Side-chain changes in an antibody Fv modelled against a pyridoxal phosphate-dependent enzyme

The target was an aminotransferase class I/II-fold pyridoxal phosphate-dependent enzyme from Pseudomonadota, possibly a single domain of it.

Target sequence: MIATRTTLSQQLTALGFEVLPSAANFIFVRHPAHDAASLAAELRAHSIIVRHFRQPRIEQYLRISIGSDAECAALVQVLTERVGA

Starting Fv, with the heavy chain (HC) and light chain (LC) each numbered sequentially: VH: EVQLQESGPSLVKPSQTLSLTCSVTGDSVTNFARSWIRKFPGNKLEYMGYIRVNGITVYHPSLKSRISITRDTSKNQYYLQLNSVTTEDTATYYCARRYPGYWGQGTSVTVSS VL: DIVLTQSPATLSVTPGDSVSLSCRASQSILDLLHWYQQKSHESPRLLIKYATTRVSGIPSRFSGSGSGTDFTLSINSVETEDFGMYFCQQNADKLYTFGGGTKLEIK

Predicted starting complex, target first:
Amino acid sequence: MIATRTTLSQQLTALGFEVLPSAANFIFVRHPAHDAASLAAELRAHSIIVRHFRQPRIEQYLRISIGSDAECAALVQVLTERVGA
Amino acid sequence: EVQLQESGPSLVKPSQTLSLTCSVTGDSVTNFARSWIRKFPGNKLEYMGYIRVNGITVYHPSLKSRISITRDTSKNQYYLQLNSVTTEDTATYYCARRYPGYWGQGTSVTVSS
Amino acid sequence: DIVLTQSPATLSVTPGDSVSLSCRASQSILDLLHWYQQKSHESPRLLIKYATTRVSGIPSRFSGSGSGTDFTLSINSVETEDFGMYFCQQNADKLYTFGGGTKLEIK
Repeated sequence: MIATRTTLSQQLTALGFEVLPSAANFIFVRHPAHDAASLAAELRAHSIIVRHFRQPRIEQYLRISIGSDAECAALVQVLTERVGA
Repeated sequence: EVQLQESGPSLVKPSQTLSLTCSVTGDSVTNFARSWIRKFPGNKLEYMGYIRVNGITVYHPSLKSRISITRDTSKNQYYLQLNSVTTEDTATYYCARRYPGYWGQGTSVTVSS
Repeated sequence: DIVLTQSPATLSVTPGDSVSLSCRASQSILDLLHWYQQKSHESPRLLIKYATTRVSGIPSRFSGSGSGTDFTLSINSVETEDFGMYFCQQNADKLYTFGGGTKLEIK
């Protein structure tokens, strides 16, 4: 859990995501150049469910629950394809 | 560099099974979703299905009863099996990695008596 | 199924003309729409991803616009190597679909 959360946070930061500090089994992320609703929809097309809130102050954030290493790797792969280093 | 190459028969008889192989180089077959796409006479494309990084497959509903997509990590290959073919399955078949859009050269398959 | 309707089916132009190709989705797909080119005897090539983002190496005469249900691929000053088929493709749902294609041909 903690090691997986740390690895995921590092990978998303390398892709340009802002990752909020978290001690929970989830993280909050946003990307300044990519719309959260579009990211969530693309992840859902890959059967990867993240929470997207529609409230104005947090509408560009996604909540990502920390799953297995394999689930996190699949999520990172989809996002790498989208934002590309 | 990433390359995908289709291989398999160019002629299959009706009611038989079409089996195609995609050989992947420059990339691991498990790093991205892997797709099979076909182009019919008349230039229409059909997304037949794909296998996700986690091994879950998604198939076009019209093909679901007779299609199978599998992979072999040790050979770095993935496969299309299409059962009970008819002349309507005559097409050029492509293996592809949708992002950033790597495609094989395509292989022409004719279904005929 | 999300249906993508491309128009026109065929577009006959002279090199140097500027053209617009249409793709309309049966429901909103946000920006999850991609444009491919397929020339005779070649595999499809990705031109535009996510409605508006030109893929590296694609000439600047190609541009994409639109979101939701209405999308356009524009080619400013068509060159002879641009003739061929153009397809839109969506990944807003697990069942990916293509449009029917637009053939760009020399007049």

All structures were predicted, and every statement about binding rests on computed scores for their interfaces, not on measurement.

The first design placed leucine instead of HC Ile56, in CDR-H2, and predicted binding was reduced. The isoleucine had made no steady contact with the target, and the variant could not be positioned with confidence. The contacts did not explain the loss, and the starting Fv remained the parent sequence.

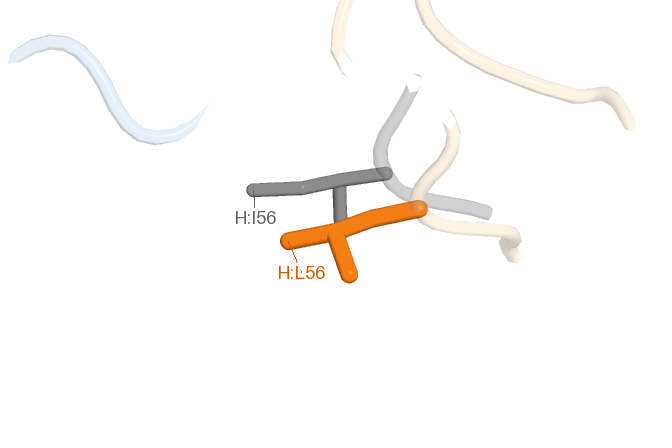
Leucine in place of HC Ile56, with no target residue near enough to draw; close-ups show old side chains in gray, new ones in orange and target residues in blue. Dashes in these pictures mark polar contacts in a single prediction; some don't hold up in repeat predictions, and the text doesn't count them.

Arginine in place of HC Asn31 (CDR-H1), with tryptophan in place of LC Asp93 (CDR-L3), scored below the parent sequence. The original residues had only grazed the target, at Gln77 and Ala45 respectively. Both replacements were much larger and may have crowded the edges of the interface, although no reliable pose emerged to show this.

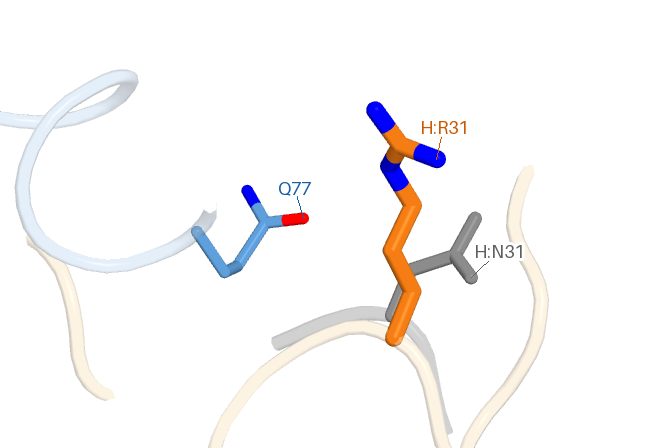
Arginine in place of HC Asn31 near target Gln77, overlaid on the parent pose.

With leucine in place of LC Asp31 (CDR-L1) and glutamate in place of LC Asp93, predicted binding was greatly reduced. LC Asp31 had formed a hydrogen bond to target Ser38 and a salt bridge with target Arg82, neither of which a leucine side chain can make. This seemed the likelier cause, since glutamate preserved the charge at a marginal position, but the changes were not separated and the pose was uncertain.

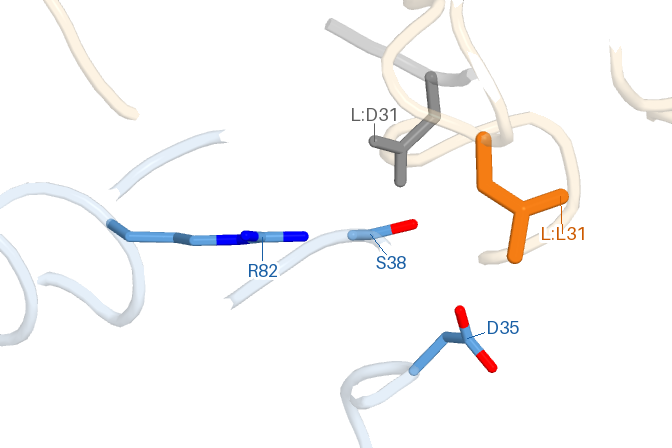
Leucine in place of LC Asp31, with target Asp35, Ser38 and Arg82.

The next design combined lysine in place of HC Arg98 (CDR-H3) with threonine in place of LC Asp31, and was far inferior by the score. Each original residue had held a salt bridge, the arginine with target Glu42 and the aspartate with target Arg82. Lysine retains the charge but offers fewer hydrogen-bond donors, while threonine is neutral. Either could have mattered, and the model found no dependable arrangement for the complex.

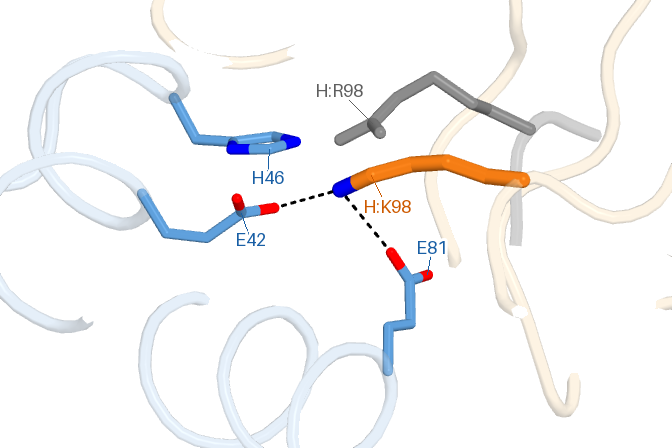
Lysine in place of HC Arg98, with target Glu42, His46 and Glu81.

Leucine in place of HC Phe32, in CDR-H1, scored far below the parent sequence. The phenyl ring had rested against target Gln77 and Glu81, a turn apart on one helix. The smaller leucine perhaps covered that surface poorly in this setting, but its placement was too uncertain to confirm it.

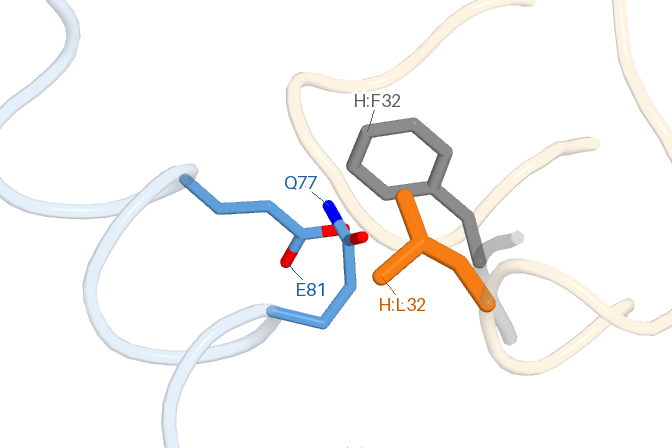
Leucine in place of HC Phe32 beside target Gln77 and Glu81, superimposed on the parent pose.

Serine in place of HC Thr30 (CDR-H1), together with arginine in place of LC Tyr96 (CDR-L3), improved predicted binding. Neither residue at HC position 30 touched the target steadily, and the arginine kept the hydrogen bond that the tyrosine had made to target His46. Elsewhere, HC Tyr99 came to lie against target Ala85, while HC Phe32 eased away from target Gln77. Added positive charge may have suited a surface bearing Glu42 and Glu81, though neither change was tested alone. This design became the parent sequence.

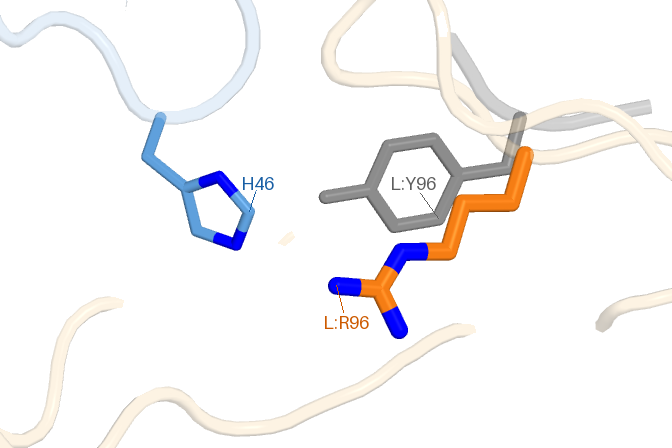
Arginine in place of LC Tyr96, with target His46.

When tyrosine replaced the framework residue LC Lys49 and aspartate replaced LC Tyr50 (CDR-L2), predicted binding fell sharply. The lysine had merely brushed target Ala85, whereas LC Tyr50 had hydrogen-bonded to target Glu42 and packed against both Glu42 and Arg82. No trustworthy pose was obtained. Aspartate would remove the ring and set a negative charge beside the glutamate, a plausible repulsion to which loss of the lysine may have added.

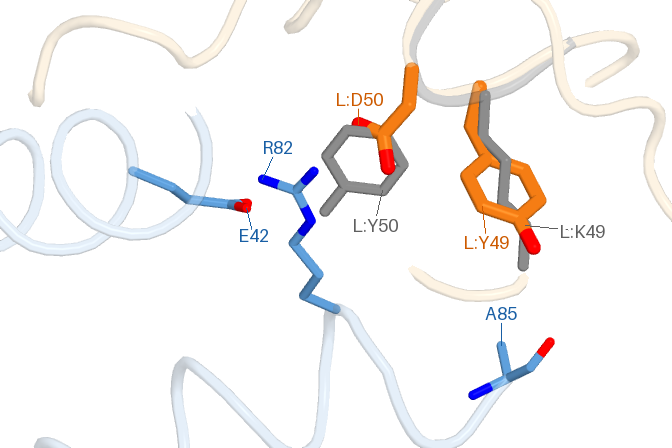
Tyrosine in place of LC Lys49 and aspartate in place of LC Tyr50, laid onto the parent pose with target Glu42, Arg82 and Ala85.

A design with leucine in place of HC Phe32, phenylalanine in place of LC Leu32 (CDR-L1) and leucine in place of LC Ala92 (CDR-L3) was much inferior by the score. HC Phe32 had by then been only lightly in contact with target Gln77 and Glu81. LC Leu32 had fitted against target Ala41 and Glu42, and LC Ala92 had skimmed Ala41 and Ala45. Larger residues may have lacked room against this alanine-rich helix face, but three changes and an unresolved pose left the cause open.

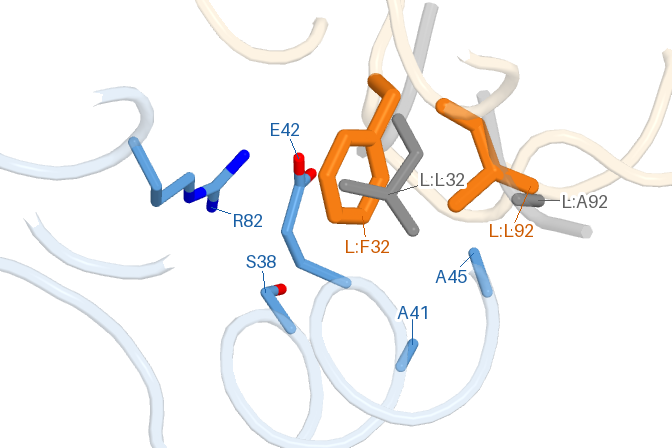
Phenylalanine in place of LC Leu32 and leucine in place of LC Ala92, with target Ser38, Ala41, Glu42, Ala45 and Arg82.

Methionine in place of HC Ala33, in CDR-H1, scored above the parent sequence. The alanine had no consistent contact, whereas the methionine hydrogen-bonded through its backbone to target Glu81. CDR-H3 also rearranged. HC Arg98 exchanged a salt bridge it had acquired with target Glu81 for hydrogen bonds to the backbone of Glu81 and Ala85. HC Tyr99 stopped packing on Glu81 and shifted a backbone-directed hydrogen bond from target Ala85 to Arg82. Alanine has the same backbone groups, so the longer side chain presumably acted by altering how the loops sat on the helix. The change was carried forward.

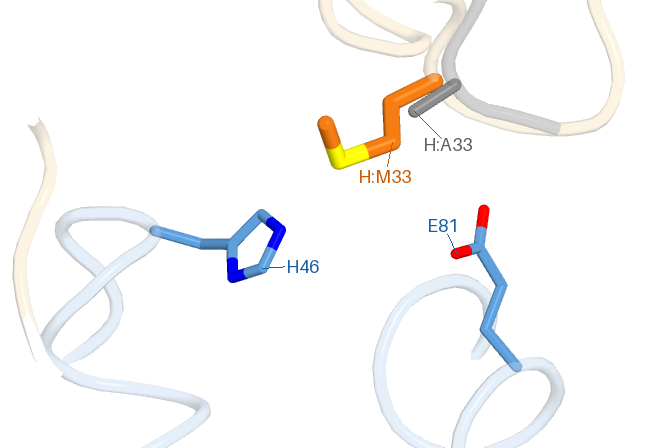
Methionine in place of HC Ala33, with target His46 and Glu81.

Predicted binding was reduced by leucine in place of both HC Val53 and HC Ile56, in CDR-H2. Leucine 53 leaned on target Gln77 as the valine had, and position 56 stayed out of steady contact. HC Tyr99 gained packing on target Glu81 and Arg82, and LC Asp31 regained its salt bridge with Arg82, but HC Arg98 lost its bond to the backbone of target Ala85. The change at position 56 had already been unfavorable alone and may have been so again.

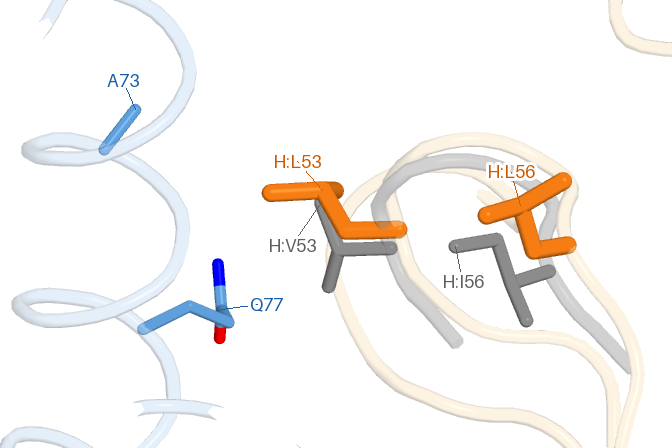
Leucine in place of HC Val53 and HC Ile56, with target Ala73 and Gln77.

Leucine in place of HC Phe32, leucine in place of HC Val53 and alanine in place of HC Asn54 (CDR-H2) gave a design that was superior by the score. The phenylalanine had covered target Thr80 and Glu81, and its replacement kept only Glu81. Where the valine had packed on target Gln77, HC Leu53 reached Ala73 and hydrogen-bonded to Gln77 through its backbone. HC Asn31 gained a similar bond to Gln77, HC Arg52 lost its packing on target His46, and position 54 had no steady contact before or after. Both leucines had appeared in poorer designs, so their effect seemed to depend on their neighbors, perhaps including HC Met33. No single change could be credited, and all three entered the parent sequence.

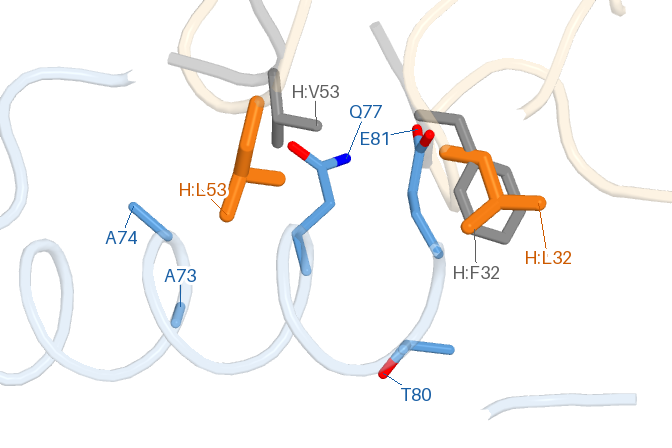
Leucine in place of HC Phe32 and HC Val53, with target Ala73, Ala74, Gln77, Thr80 and Glu81.

The following design introduced glutamine in place of HC Tyr99 (CDR-H3), tyrosine in place of LC Leu32 and arginine in place of LC Lys94 (CDR-L3), and scored far below the parent sequence. HC Tyr99 had bonded to the backbone of target Glu81 and Arg82, LC Leu32 had packed on Ala41 and Glu42, and LC Lys94 had scarcely reached Ala45. Altering an established contact in each chain probably accounted for the loss, although the variant had no well-defined pose.

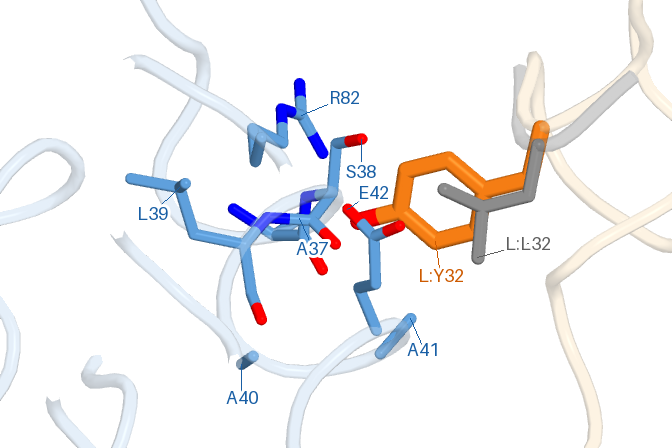
Tyrosine in place of LC Leu32, overlaid on the parent pose with target residues Ala37 to Glu42 and Arg82.

Glutamine in place of HC Tyr99, paired with leucine in place of LC Ala92, greatly reduced predicted binding. The glutamine packed on target Glu81 without reproducing the tyrosine's bonds to the target backbone, and the leucine only grazed target Ala41 and Ala45. HC Arg98 lost its hydrogen bonds to the backbone of target Glu81, Gly84 and Ala85 and returned to a salt bridge with Glu42. LC Asp31 again paired with target Arg82, and LC Arg96 with His46. These gains did not compensate, suggesting that the hold of CDR-H3 on the target backbone mattered more.

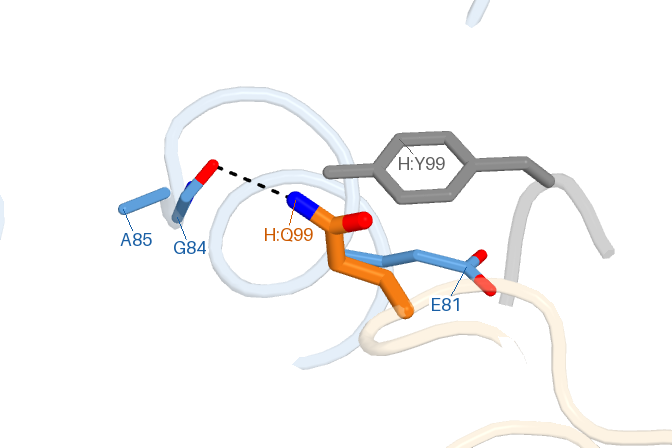
Glutamine in place of HC Tyr99 near target Glu81, Gly84 and Ala85, with the parent Fv laid onto the new pose.

Restoring alanine in place of HC Met33 and valine in place of HC Leu53 made the design far inferior by the score. The methionine had packed on target His46 and Glu81, and the leucine on Ala73, with their backbones bonding to Glu81 and Gln77 respectively. With both shortened, the Fv could not be placed reliably. This agreed with the earlier benefit of methionine but did not isolate the contribution of the leucine.

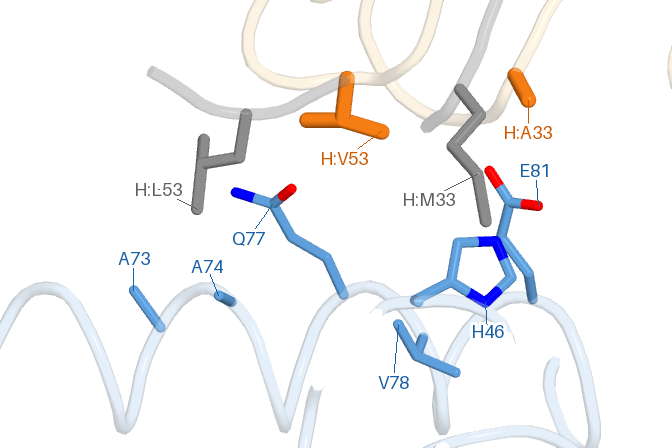
Alanine in place of HC Met33 and valine in place of HC Leu53, with target His46, Ala73, Gln77, Glu81 and neighboring residues.

Predicted binding dropped steeply with methionine in place of HC Pro100 (CDR-H3), phenylalanine in place of LC Leu32 and leucine in place of LC Ala92. The proline had made no steady contact but may have stiffened the loop carrying HC Arg98 and Tyr99. The LC changes again put bulk where the leucine had met target Ala41 and Glu42 and the alanine had brushed Ala45. Without a credible pose, these explanations could not be distinguished.

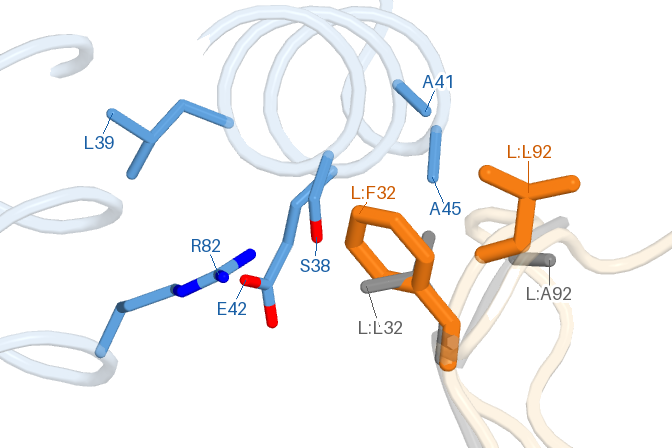
Phenylalanine in place of LC Leu32 and leucine in place of LC Ala92, superimposed on the parent pose with target Ser38, Leu39, Ala41, Glu42, Ala45 and Arg82.

Phenylalanine in place of LC Tyr50 scored below the parent sequence. The ring still lay against target Arg82, but both the hydrogen bond to target Glu42 and the packing on it disappeared. New contact between HC Met33 and target Val78 did not offset this. Since only a hydroxyl was removed, that group probably secured the ring against the glutamate.

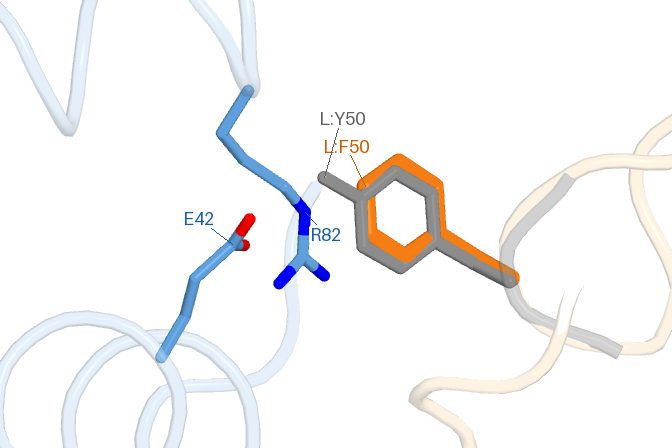
Phenylalanine in place of LC Tyr50, with target Glu42 and Arg82.

The best design overall therefore carried HC Ser30, Leu32, Met33, Leu53 and Ala54, together with LC Arg96. It scored far above the starting Fv, although its predicted interface was only moderately confident.

Final sequence: VH: EVQLQESGPSLVKPSQTLSLTCSVTGDSVSNLMRSWIRKFPGNKLEYMGYIRLAGITVYHPSLKSRISITRDTSKNQYYLQLNSVTTEDTATYYCARRYPGYWGQGTSVTVSS VL: DIVLTQSPATLSVTPGDSVSLSCRASQSILDLLHWYQQKSHESPRLLIKYATTRVSGIPSRFSGSGSGTDFTLSINSVETEDFGMYFCQQNADKLRTFGGGTKLEIK

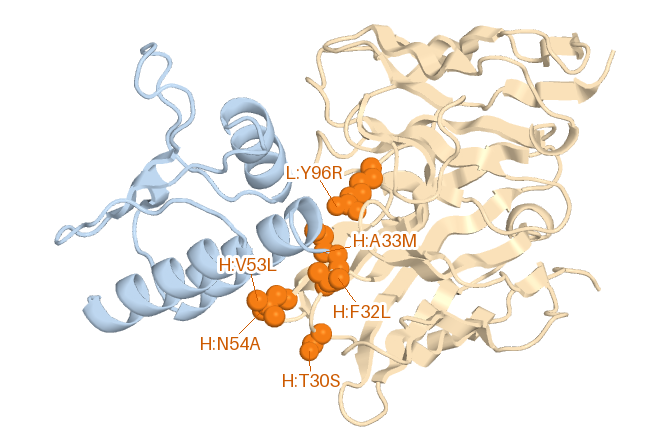
The final complex, with the target in pale blue, the Fv in pale orange and side chains that differ from the start as orange spheres.

Taken together, the predictions favored a binder spanning two target helices, one from Ser38 to His46 and the other from Ala73 to Arg82, along with the tail at Gly84 and Ala85. On the first helix, they favored a hydrogen-bond partner for Ser38 (LC Asp31), a moderately sized aliphatic residue against Ala41 and Glu42 (LC Leu32), and a hydroxyl-bearing ring between Glu42 and Arg82 (LC Tyr50). A long, flexible, nonpolar side chain at HC position 33 suited the space between target His46 and Glu81. On the second helix, HC Arg98 and Tyr99 bonded to the target backbone, while leucines at HC positions 32 and 53 were favored only in combination with other changes.

The predictions argued against removing the hydroxyl of LC Tyr50 or putting leucine at HC position 56. With less certainty, because these changes came in groups, they also disfavored aromatic residues at LC position 32, added bulk in CDR-L3 near target Ala41 and Ala45, neutral residues at LC position 31, and replacement of HC Arg98, Tyr99 or Pro100. Extra salt bridges did not rescue designs in which CDR-H3 loosened its hold on the target backbone.